# Side-chain edits in a minibinder against an HTH hxlR-type domain-containing protein

The binder covers a largely helical surface of its target, an HTH hxlR-type domain-containing protein. Two stretches that lie far apart in the sequence meet here, together with an adjoining loop, and present a mixture of nonpolar and polar side chains.

Target sequence: MAKGDSGNDKHCSNPGCTVTYALKLIDGKWKLPIICTLGEQTVRYNELKRQIKGITSMMLTSSLKELEECGIVHRKAYNEVPPKVEYSLTKEGMSLTPILFNLGLWGQDLKCNERSE

Starting design, a helical minibinder of 94 residues: PVEAEARSYVAALREIIAALERLIAGGGADKEADRLALLQLYMRMWRVFHFHNVLMEGASPGEKRRLAGIDREYHRTFRRVVRLMRQLERILAQ

Computed backbone of the complex, before any changes:
Amino acid sequence: MAKGDSGNDKHCSNPGCTVTYALKLIDGKWKLPIICTLGEQTVRYNELKRQIKGITSMMLTSSLKELEECGIVHRKAYNEVPPKVEYSLTKEGMSLTPILFNLGLWGQDLKCNERSE
Amino acid sequence: PVEAEARSYVAALREIIAALERLIAGGGADKEADRLALLQLYMRMWRVFHFHNVLMEGASPGEKRRLAGIDREYHRTFRRVVRLMRQLERILAQ
Repeated sequence: MAKGDSGNDKHCSNPGCTVTYALKLIDGKWKLPIICTLGEQTVRYNELKRQIKGITSMMLTSSLKELEECGIVHRKAYNEVPPKVEYSLTKEGMSLTPILFNLGLWGQDLKCNERSE
Repeated sequence: PVEAEARSYVAALREIIAALERLIAGGGADKEADRLALLQLYMRMWRVFHFHNVLMEGASPGEKRRLAGIDREYHRTFRRVVRLMRQLERILAQ
């Protein structure tokens, strides 16, 4: 069956298409918590799992893979015994945080405008 | 006790304020370093926001009553952080 996106290729040159694309890159329950937890730090897999309450290994692994594939997260594997794998935000991932923070401020202003009178 | 945890989040915001004030006082002399520092402060602020929300959402009605004053101080301090971040962004955009 087709991907169901026939004719969608052209809307990626449209600002609305670009916003929709960006939102899909960070959607789901766990991607934003992962980005928040990583910050400017480099974090080992097991430590990252420990810091994100309620995440399973399956969800962490799949979310990290998706974030790596879209360029938000960098994965560094060390050729050591025992093996060590670390995760950090890319420059692109770090640049996303002011955007998300400002989106949150916009939403907070909407929630609080009733009290400005 | 929940009060001590809540006060720790206000304290963390005040540390962020102090860092922002130092960067503003520097006048943007090293804009690349200052942009990185600002990104780091966004991440610290987001973590504080997350943990504060978890605390308030999980608090019992009695705990919420005890936390009300600290919560107001938190939001007042948070607004000050936002104002300083906007000021620093203007300096770095020049």

All structures and effects described here are model predictions, and none has been checked by experiment. Each mutant is compared with the parent, the best design up to that point. Edits always refer to the binder.

## 1. L39H/M45L/W46S/H75L

This mutant changes binder Leu39, Met45 and Trp46 in helix 2 and His75 in helix 3. Their original contacts are unknown because the starting design cannot be placed reliably on the target. The mutant ranks worse and is set aside. Its placement is also uncertain, so contacts offer no explanation and no single edit can be blamed.

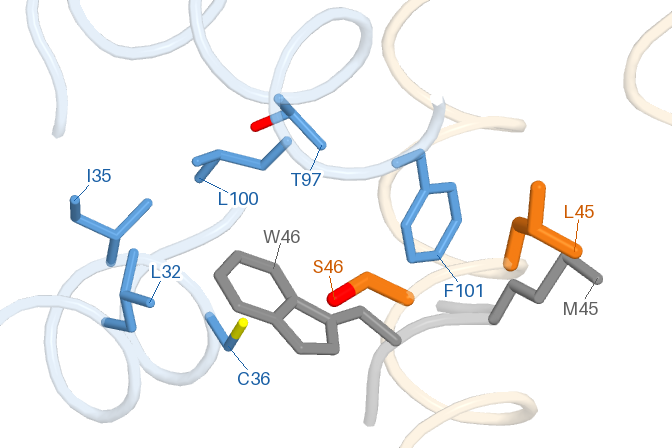
W46S and M45L near target Leu32, Ile35, Cys36, Thr97, Leu100 and Phe101, with old side chains in gray, new ones in orange and target residues in blue. Dashes in these pictures mark polar contacts in a single prediction; some don't hold up in repeat predictions, and the text doesn't count them.

## 2. W46R

Binder Trp46, whose partners are still undefined, becomes arginine. The edit is computed to be unfavorable, and the parent stays. No dependable binding geometry emerges, although one possible reading is that this position accepts a charged side chain poorly.

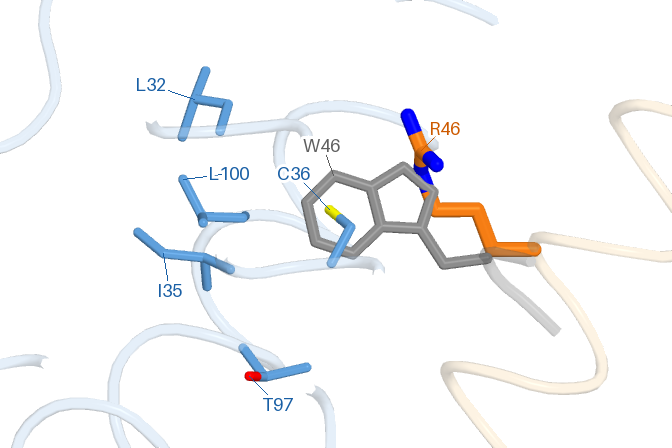
W46R with target Leu32, Ile35, Cys36, Thr97 and Leu100.

## 3. M43E/M45L/V82S/R86Q

The edits fall on binder Met43 and Met45 in helix 2 and Val82 and Arg86 in helix 3, none of which has assignable contacts yet. By the model, the mutant is less likely to bind, and it is dropped. Making two nonpolar positions polar may contribute, but the complex remains too uncertain to show this.

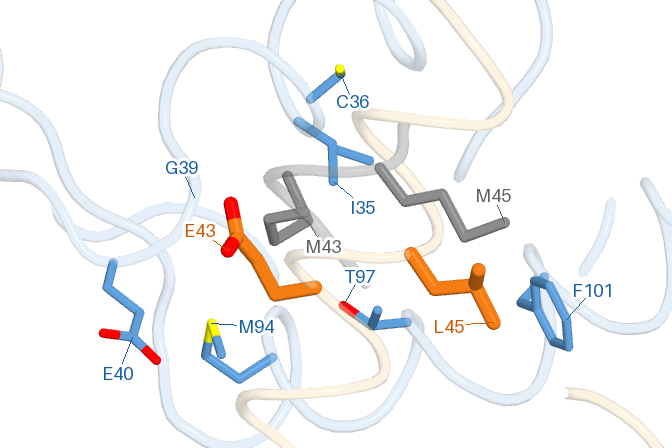
M43E and M45L with target Ile35, Cys36, Gly39, Glu40, Met94, Thr97 and Phe101.

## 4. F78M

Methionine replaces binder Phe78 in helix 3, whose contacts in the parent are unknown. The mutant ranks far better and becomes the parent. The binder now takes up a well-defined position, with its Met78 against target Phe101. A flexible, unbranched side chain probably accommodates the target's ring more easily than a rigid phenylalanine does.

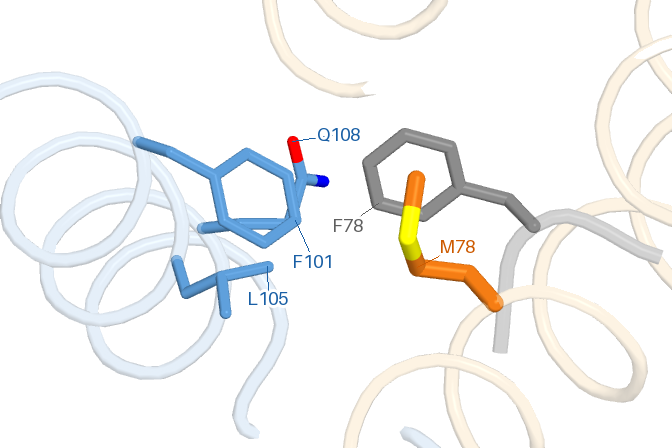
F78M with target Phe101, Leu105 and Gln108.

## 5. W46L

Binder Trp46, which now lies against target Leu32, Ile35, Cys36, Thr97, Leu100 and Phe101, becomes leucine. This is expected to enhance affinity greatly, and the edit is carried forward.

The leucine keeps target Cys36, Thr97, Leu100 and Phe101. Nearby, binder Arg44 gains contact with target Glu40 and binder His50 with target Pro33, while binder Arg47 trades a hydrogen bond to the backbone of target Cys36 for one to target Gln51. Leucine touches less of the target itself, but its smaller size seems to let the rest of helix 2 settle into place.

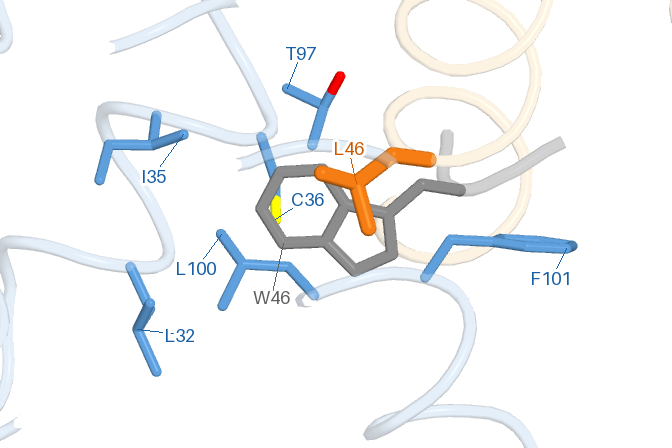
W46L with target Leu32, Ile35, Cys36, Thr97, Leu100 and Phe101.

## 6. L36E

Binder Leu36 in helix 2, which has no persistent contact with the target, becomes glutamate. The mutant ranks about level with the parent and is not kept. The glutamate also stays clear of the target, which probably explains why so large a chemical change matters so little.

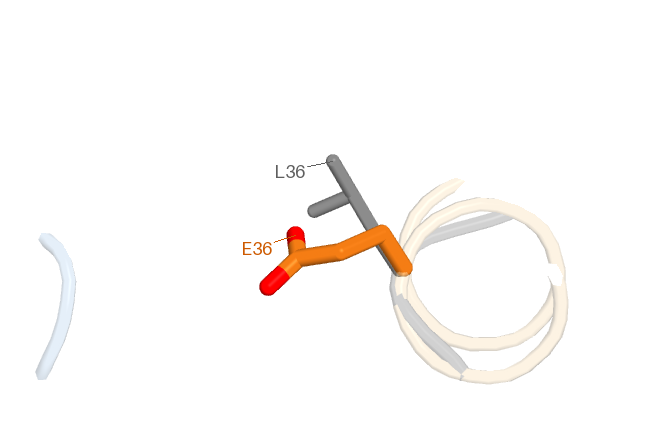
L36E, with no target residue near enough to be drawn.

## 7. Q40D/Y42F/F49L/F51Y

Along helix 2, binder Gln40 grazes target Glu40, and binder Tyr42 rests on target Pro98 and Phe101. Binder Phe49 meets target Phe101, Gly104 and Gln108, and binder Phe51 meets target Thr37. Editing all four is computed to be strongly unfavorable, so the parent stands.

The mutant can no longer be positioned with confidence. Repulsion between binder Asp40 and target Glu40 is a plausible cause, but it cannot be separated from the changes to the three aromatic residues.

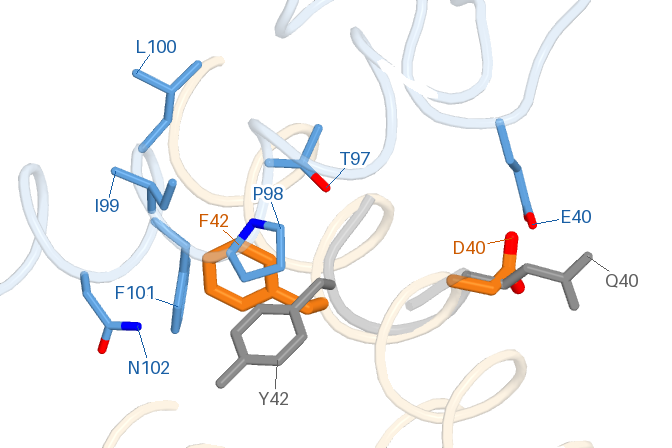
Y42F and Q40D, laid onto the parent's pose, with target Glu40 and Thr97 through Asn102.

## 8. M45A

Binder Met45, which touches target Phe101 from helix 2, is shortened to alanine. The edit is computed to be neutral, and the parent is retained. Alanine still reaches the same ring, suggesting that the outer part of the methionine adds little.

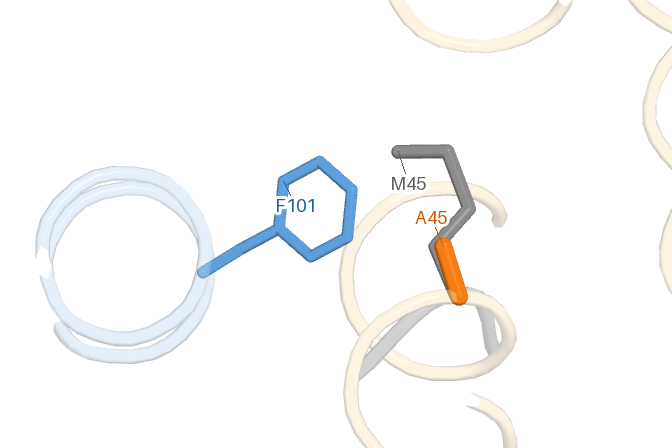
M45A beside target Phe101.

## 9. Q40R/M43T/M45A/M78L

In the parent, binder Gln40 only brushes target Glu40, while binder Met43 lies against target Gly39, Glu40, Met94 and Thr97. Binder Met45 and Met78 both touch target Phe101. With these four replaced, the mutant ranks better and becomes the parent.

Binder Arg40 forms a salt bridge with target Glu40. Binder Thr43 keeps the methionine's partners and adds a hydrogen bond to target Thr97. Binder Ala45 and Leu78 remain on target Phe101, and binder Leu39 gains target Ser95. The new polar interactions may account for the gain, though no edit can be credited separately; M45A alone was neutral.

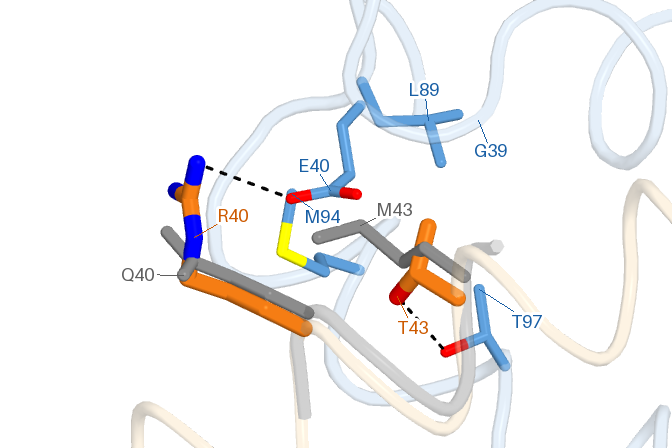
M43T and Q40R with target Gly39, Glu40, Leu89, Met94 and Thr97.

## 10. R47H

Histidine replaces binder Arg47, a helix 2 residue that touches target Cys36 and hydrogen-bonds to target Gln51 and the Thr37 backbone. Predicted affinity is essentially unchanged, and the edit is not adopted. The histidine bonds to the backbone of target Cys36 and Thr37, which may offset losing the bond to Gln51. Contacts of binder Leu39 with target Ser95 and of binder Arg40 with target Glu40 also diminish.

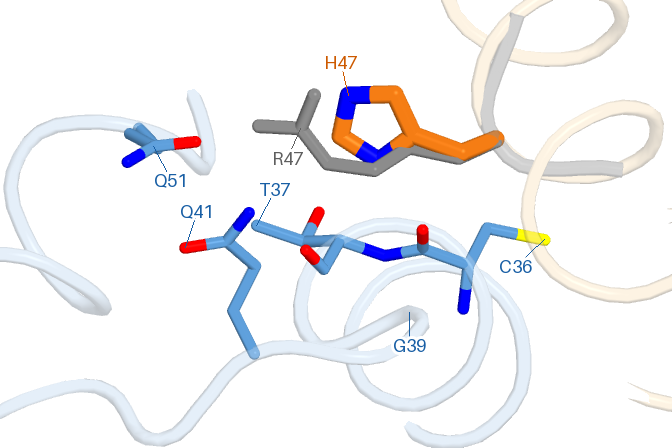
R47H with target Cys36, Thr37, Gly39, Gln41 and Gln51.

## 11. T43S

Binder Thr43, which touches target Gly39, Glu40 and Met94 and hydrogen-bonds to target Thr97, loses a methyl group to become serine. The mutant ranks about the same, so threonine stays. Serine keeps the hydrogen bond but loses target Met94, and binder Arg40 packs less closely on target Glu40. New contacts may compensate: binder Arg47 with target Thr37 and Gln41, and binder Phe51 with target Gln51.

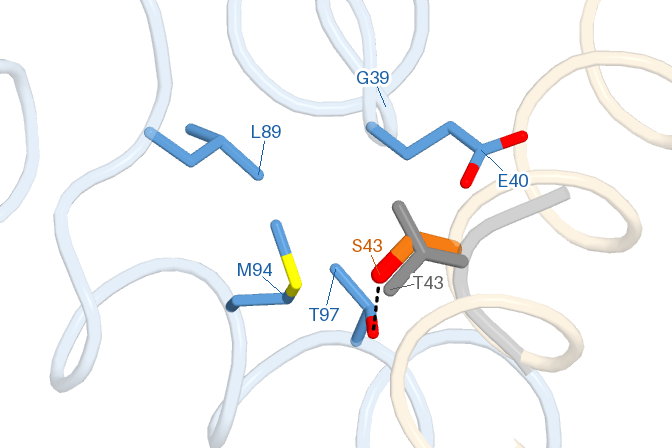
T43S with target Gly39, Glu40, Leu89, Met94 and Thr97.

## 12. T43Y

The same binder threonine, seated between the target's Gly39–Glu40 loop and its Met94 and Thr97, becomes tyrosine. The model finds this mutant far less likely to bind, and it is discarded.

The tyrosine reaches target Ile35 and Leu89 and hydrogen-bonds to the backbone of target Ile35 and Gly39, but gives up the bond to target Thr97. Binder Arg47 exchanges its bonds to target Thr37 and Gln51 for one to the Cys36 backbone, and binder Leu39 leaves target Ser95. The bulky ring appears to make its own contacts at the expense of its neighbors' fit.

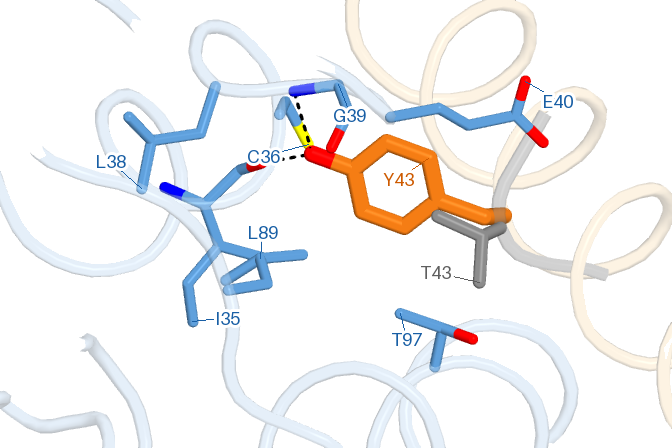
T43Y with target Ile35, Cys36, Leu38, Gly39, Glu40, Leu89 and Thr97.

## 13. R47K

Lysine takes the place of binder Arg47, which links target Cys36, Thr37 and Gln51. The computed effect is negligible, and arginine is retained. Lysine preserves the contact with target Cys36 and the backbone bond to Thr37, and bonds to target Gln41 instead of Gln51. This polar patch seems to offer alternative partners to different hydrogen-bond donors.

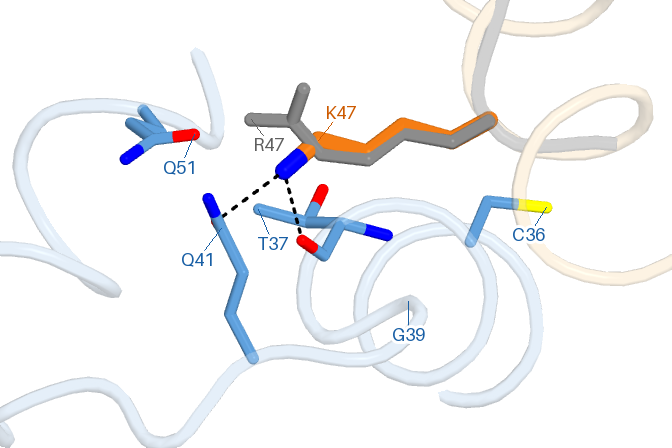
R47K with target Cys36, Thr37, Gly39, Gln41 and Gln51.

## 14. L46W

Binder Leu46, in contact with target Cys36, Thr97, Leu100 and Phe101, reverts to tryptophan. The edit is expected to reduce affinity and is not kept. Tryptophan adds target Ile35, but binder Thr43 loses target Met94, binder Arg47 its bond to target Gln51, and binder His50 its contact with target Pro33. This largely mirrors mutant 5 and supports the inference that excess bulk here disturbs the seating of helix 2.

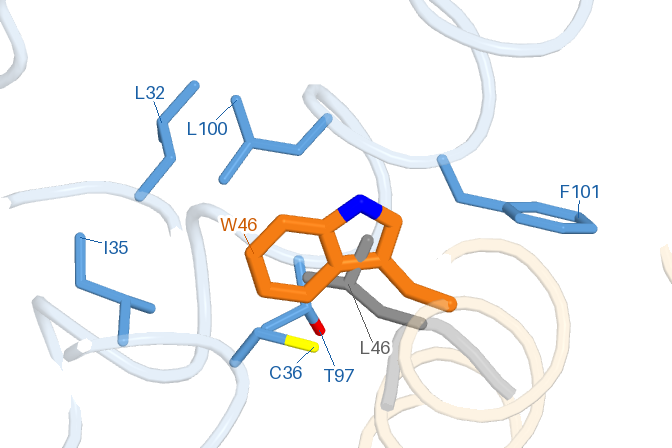
L46W with target Leu32, Ile35, Cys36, Thr97, Leu100 and Phe101.

## 15. R44T/L46V/F51W/R86G

Before editing, binder Arg44 forms a salt bridge with target Glu40, and binder Leu46 spans target Cys36, Thr97, Leu100 and Phe101. Binder Phe51 touches target Thr37, and binder Arg86 hydrogen-bonds to target Asn102. The mutant ranks worse, leaving the parent in place.

The salt bridge and the bond to target Asn102 disappear, and binder Val46 falls short of target Cys36. Binder Trp51 bonds to target Thr37 and reaches target Gln51, Ile52 and Lys53. These gains apparently fail to cover the losses, whose individual weights are unknown.

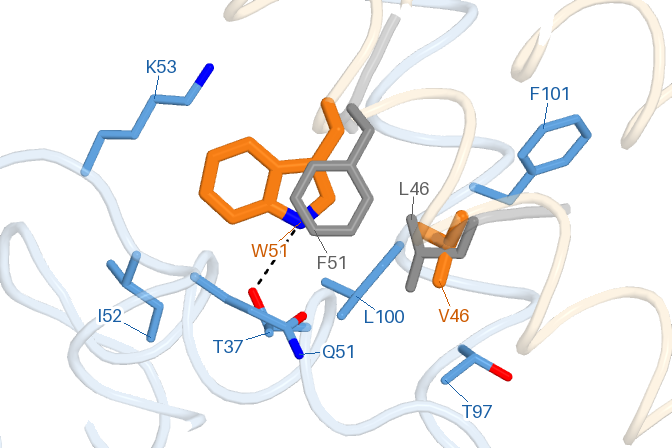
L46V and F51W with target Thr37, Gln51, Ile52, Lys53, Thr97, Leu100 and Phe101.

## 16. L39M

Binder Leu39 in helix 2, resting on target Met94, Ser95 and Pro98, becomes methionine. By the model, the mutant is about as likely to bind as the parent, which stays. Methionine keeps target Met94 and Ser95 but not Pro98, and binder Arg40 loses its packing against target Glu40. Either nonpolar side chain seems adequate at this end of the interface.

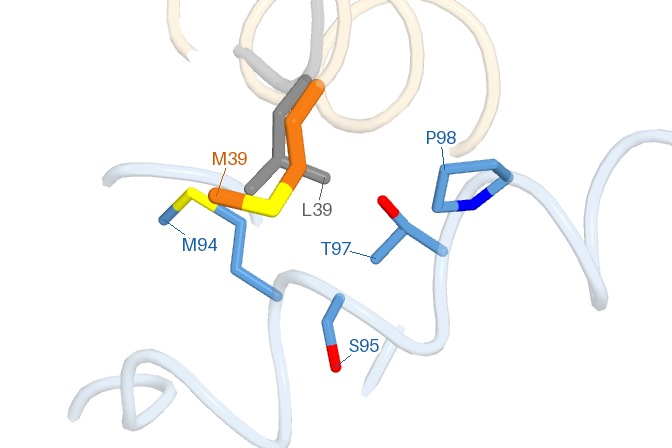
L39M with target Met94, Ser95, Thr97 and Pro98.

## 17. Y42A/A45S/L46K/H50F

Binder Tyr42, Ala45 and Leu46 all touch target Phe101, with the tyrosine also on target Pro98 and the leucine on target Cys36, Thr97 and Leu100. Binder His50 meets target Pro33 and Cys36. Replacing the four is expected to reduce affinity sharply, and none of the edits is kept.

No reliable placement remains. Burying a lysine in the leucine's largely nonpolar site is a likely cause, consistent with W46R, but the other edits may share the responsibility.

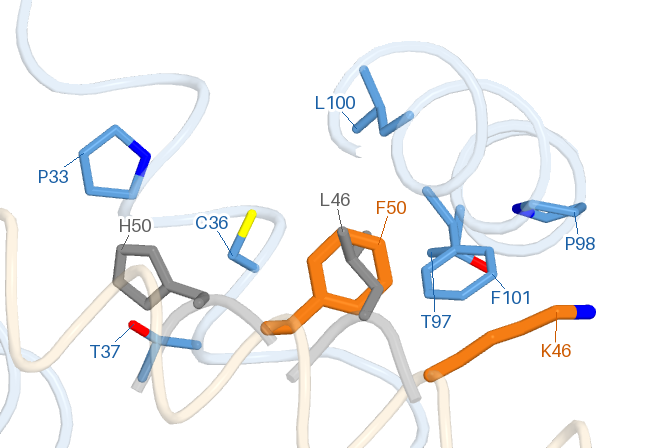
L46K and H50F with target Pro33, Cys36, Thr37, Thr97, Pro98, Leu100 and Phe101.

## 18. Y42N

Binder Tyr42, lying over target Pro98 and Phe101, becomes asparagine. The ranking hardly moves, and tyrosine is retained. Asparagine touches only target Pro98, and binder Leu39 loses target Ser95. The tyrosine ring appears dispensable, perhaps because other binder residues still surround target Phe101.

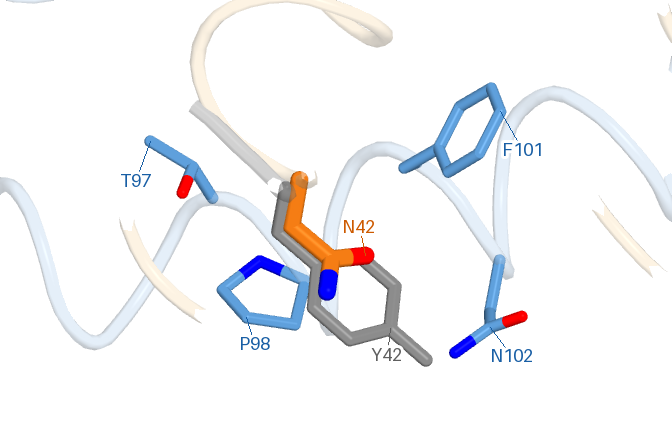
Y42N with target Thr97, Pro98, Phe101 and Asn102.

## 19. F49Q

Glutamine replaces binder Phe49, which contacts target Phe101, Gly104 and Gln108. The edit is computed to be roughly neutral and is not carried forward. Glutamine keeps target Phe101 and Gly104, while binder His75 picks up target Gln108. An aromatic ring therefore seems unnecessary here when the rest of the interface is intact.

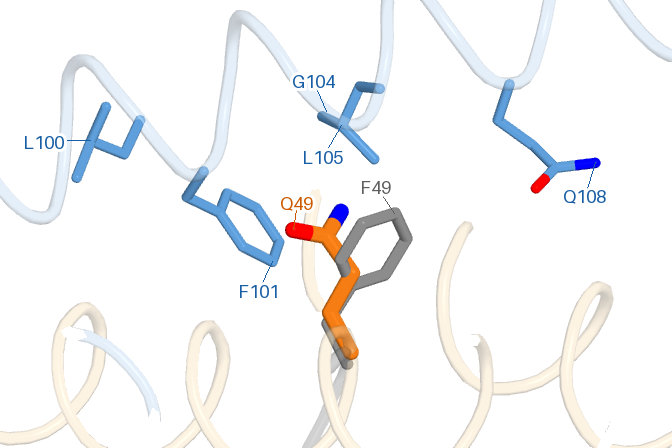
F49Q with target Leu100, Phe101, Gly104, Leu105 and Gln108.

## The resulting design and the target's preferences

The best design overall is mutant 9, which carries Q40R/M43T/M45A/W46L/F78L relative to the start. It ranks far better than the starting design, and its interface is predicted with confidence.

Final sequence: PVEAEARSYVAALREIIAALERLIAGGGADKEADRLALLRLYTRALRVFHFHNVLMEGASPGEKRRLAGIDREYHRTLRRVVRLMRQLERILAQ

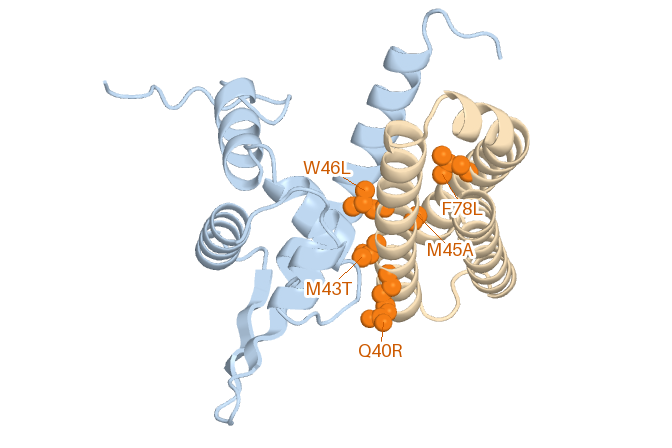
The final complex, with the target in pale blue, the binder in pale orange and the side chains that differ from the start as orange spheres.

The predictions favor a binder that lays helix 2 across the site and, with helix 3, surrounds target Phe101. The clearest preferences are for medium-sized nonpolar side chains: leucine at binder position 46, and methionine or leucine at 78. Binder Tyr42, Ala45, Phe49, Val82 and Met85 complete this cluster, although positions 42, 45 and 49 each tolerate a quite different side chain.

Beside this core, the model favors a small hydroxyl residue, threonine or serine, at binder position 43 to bond with target Thr97. Binder position 47 accepts arginine, lysine or histidine as a hydrogen-bond donor. The best design also pairs binder Arg40 and Arg44 with target Glu40, and binder Arg86 with target Asn102, though these positions are only ever edited alongside others.

The predictions disfavor large aromatic residues at binder positions 43, 46 and 78, and charge at 46. An acidic residue facing target Glu40 is suspect on weaker evidence. On this surface, a side chain that lets its neighbors reach their partners tends to rank above a larger one that touches more of the target itself.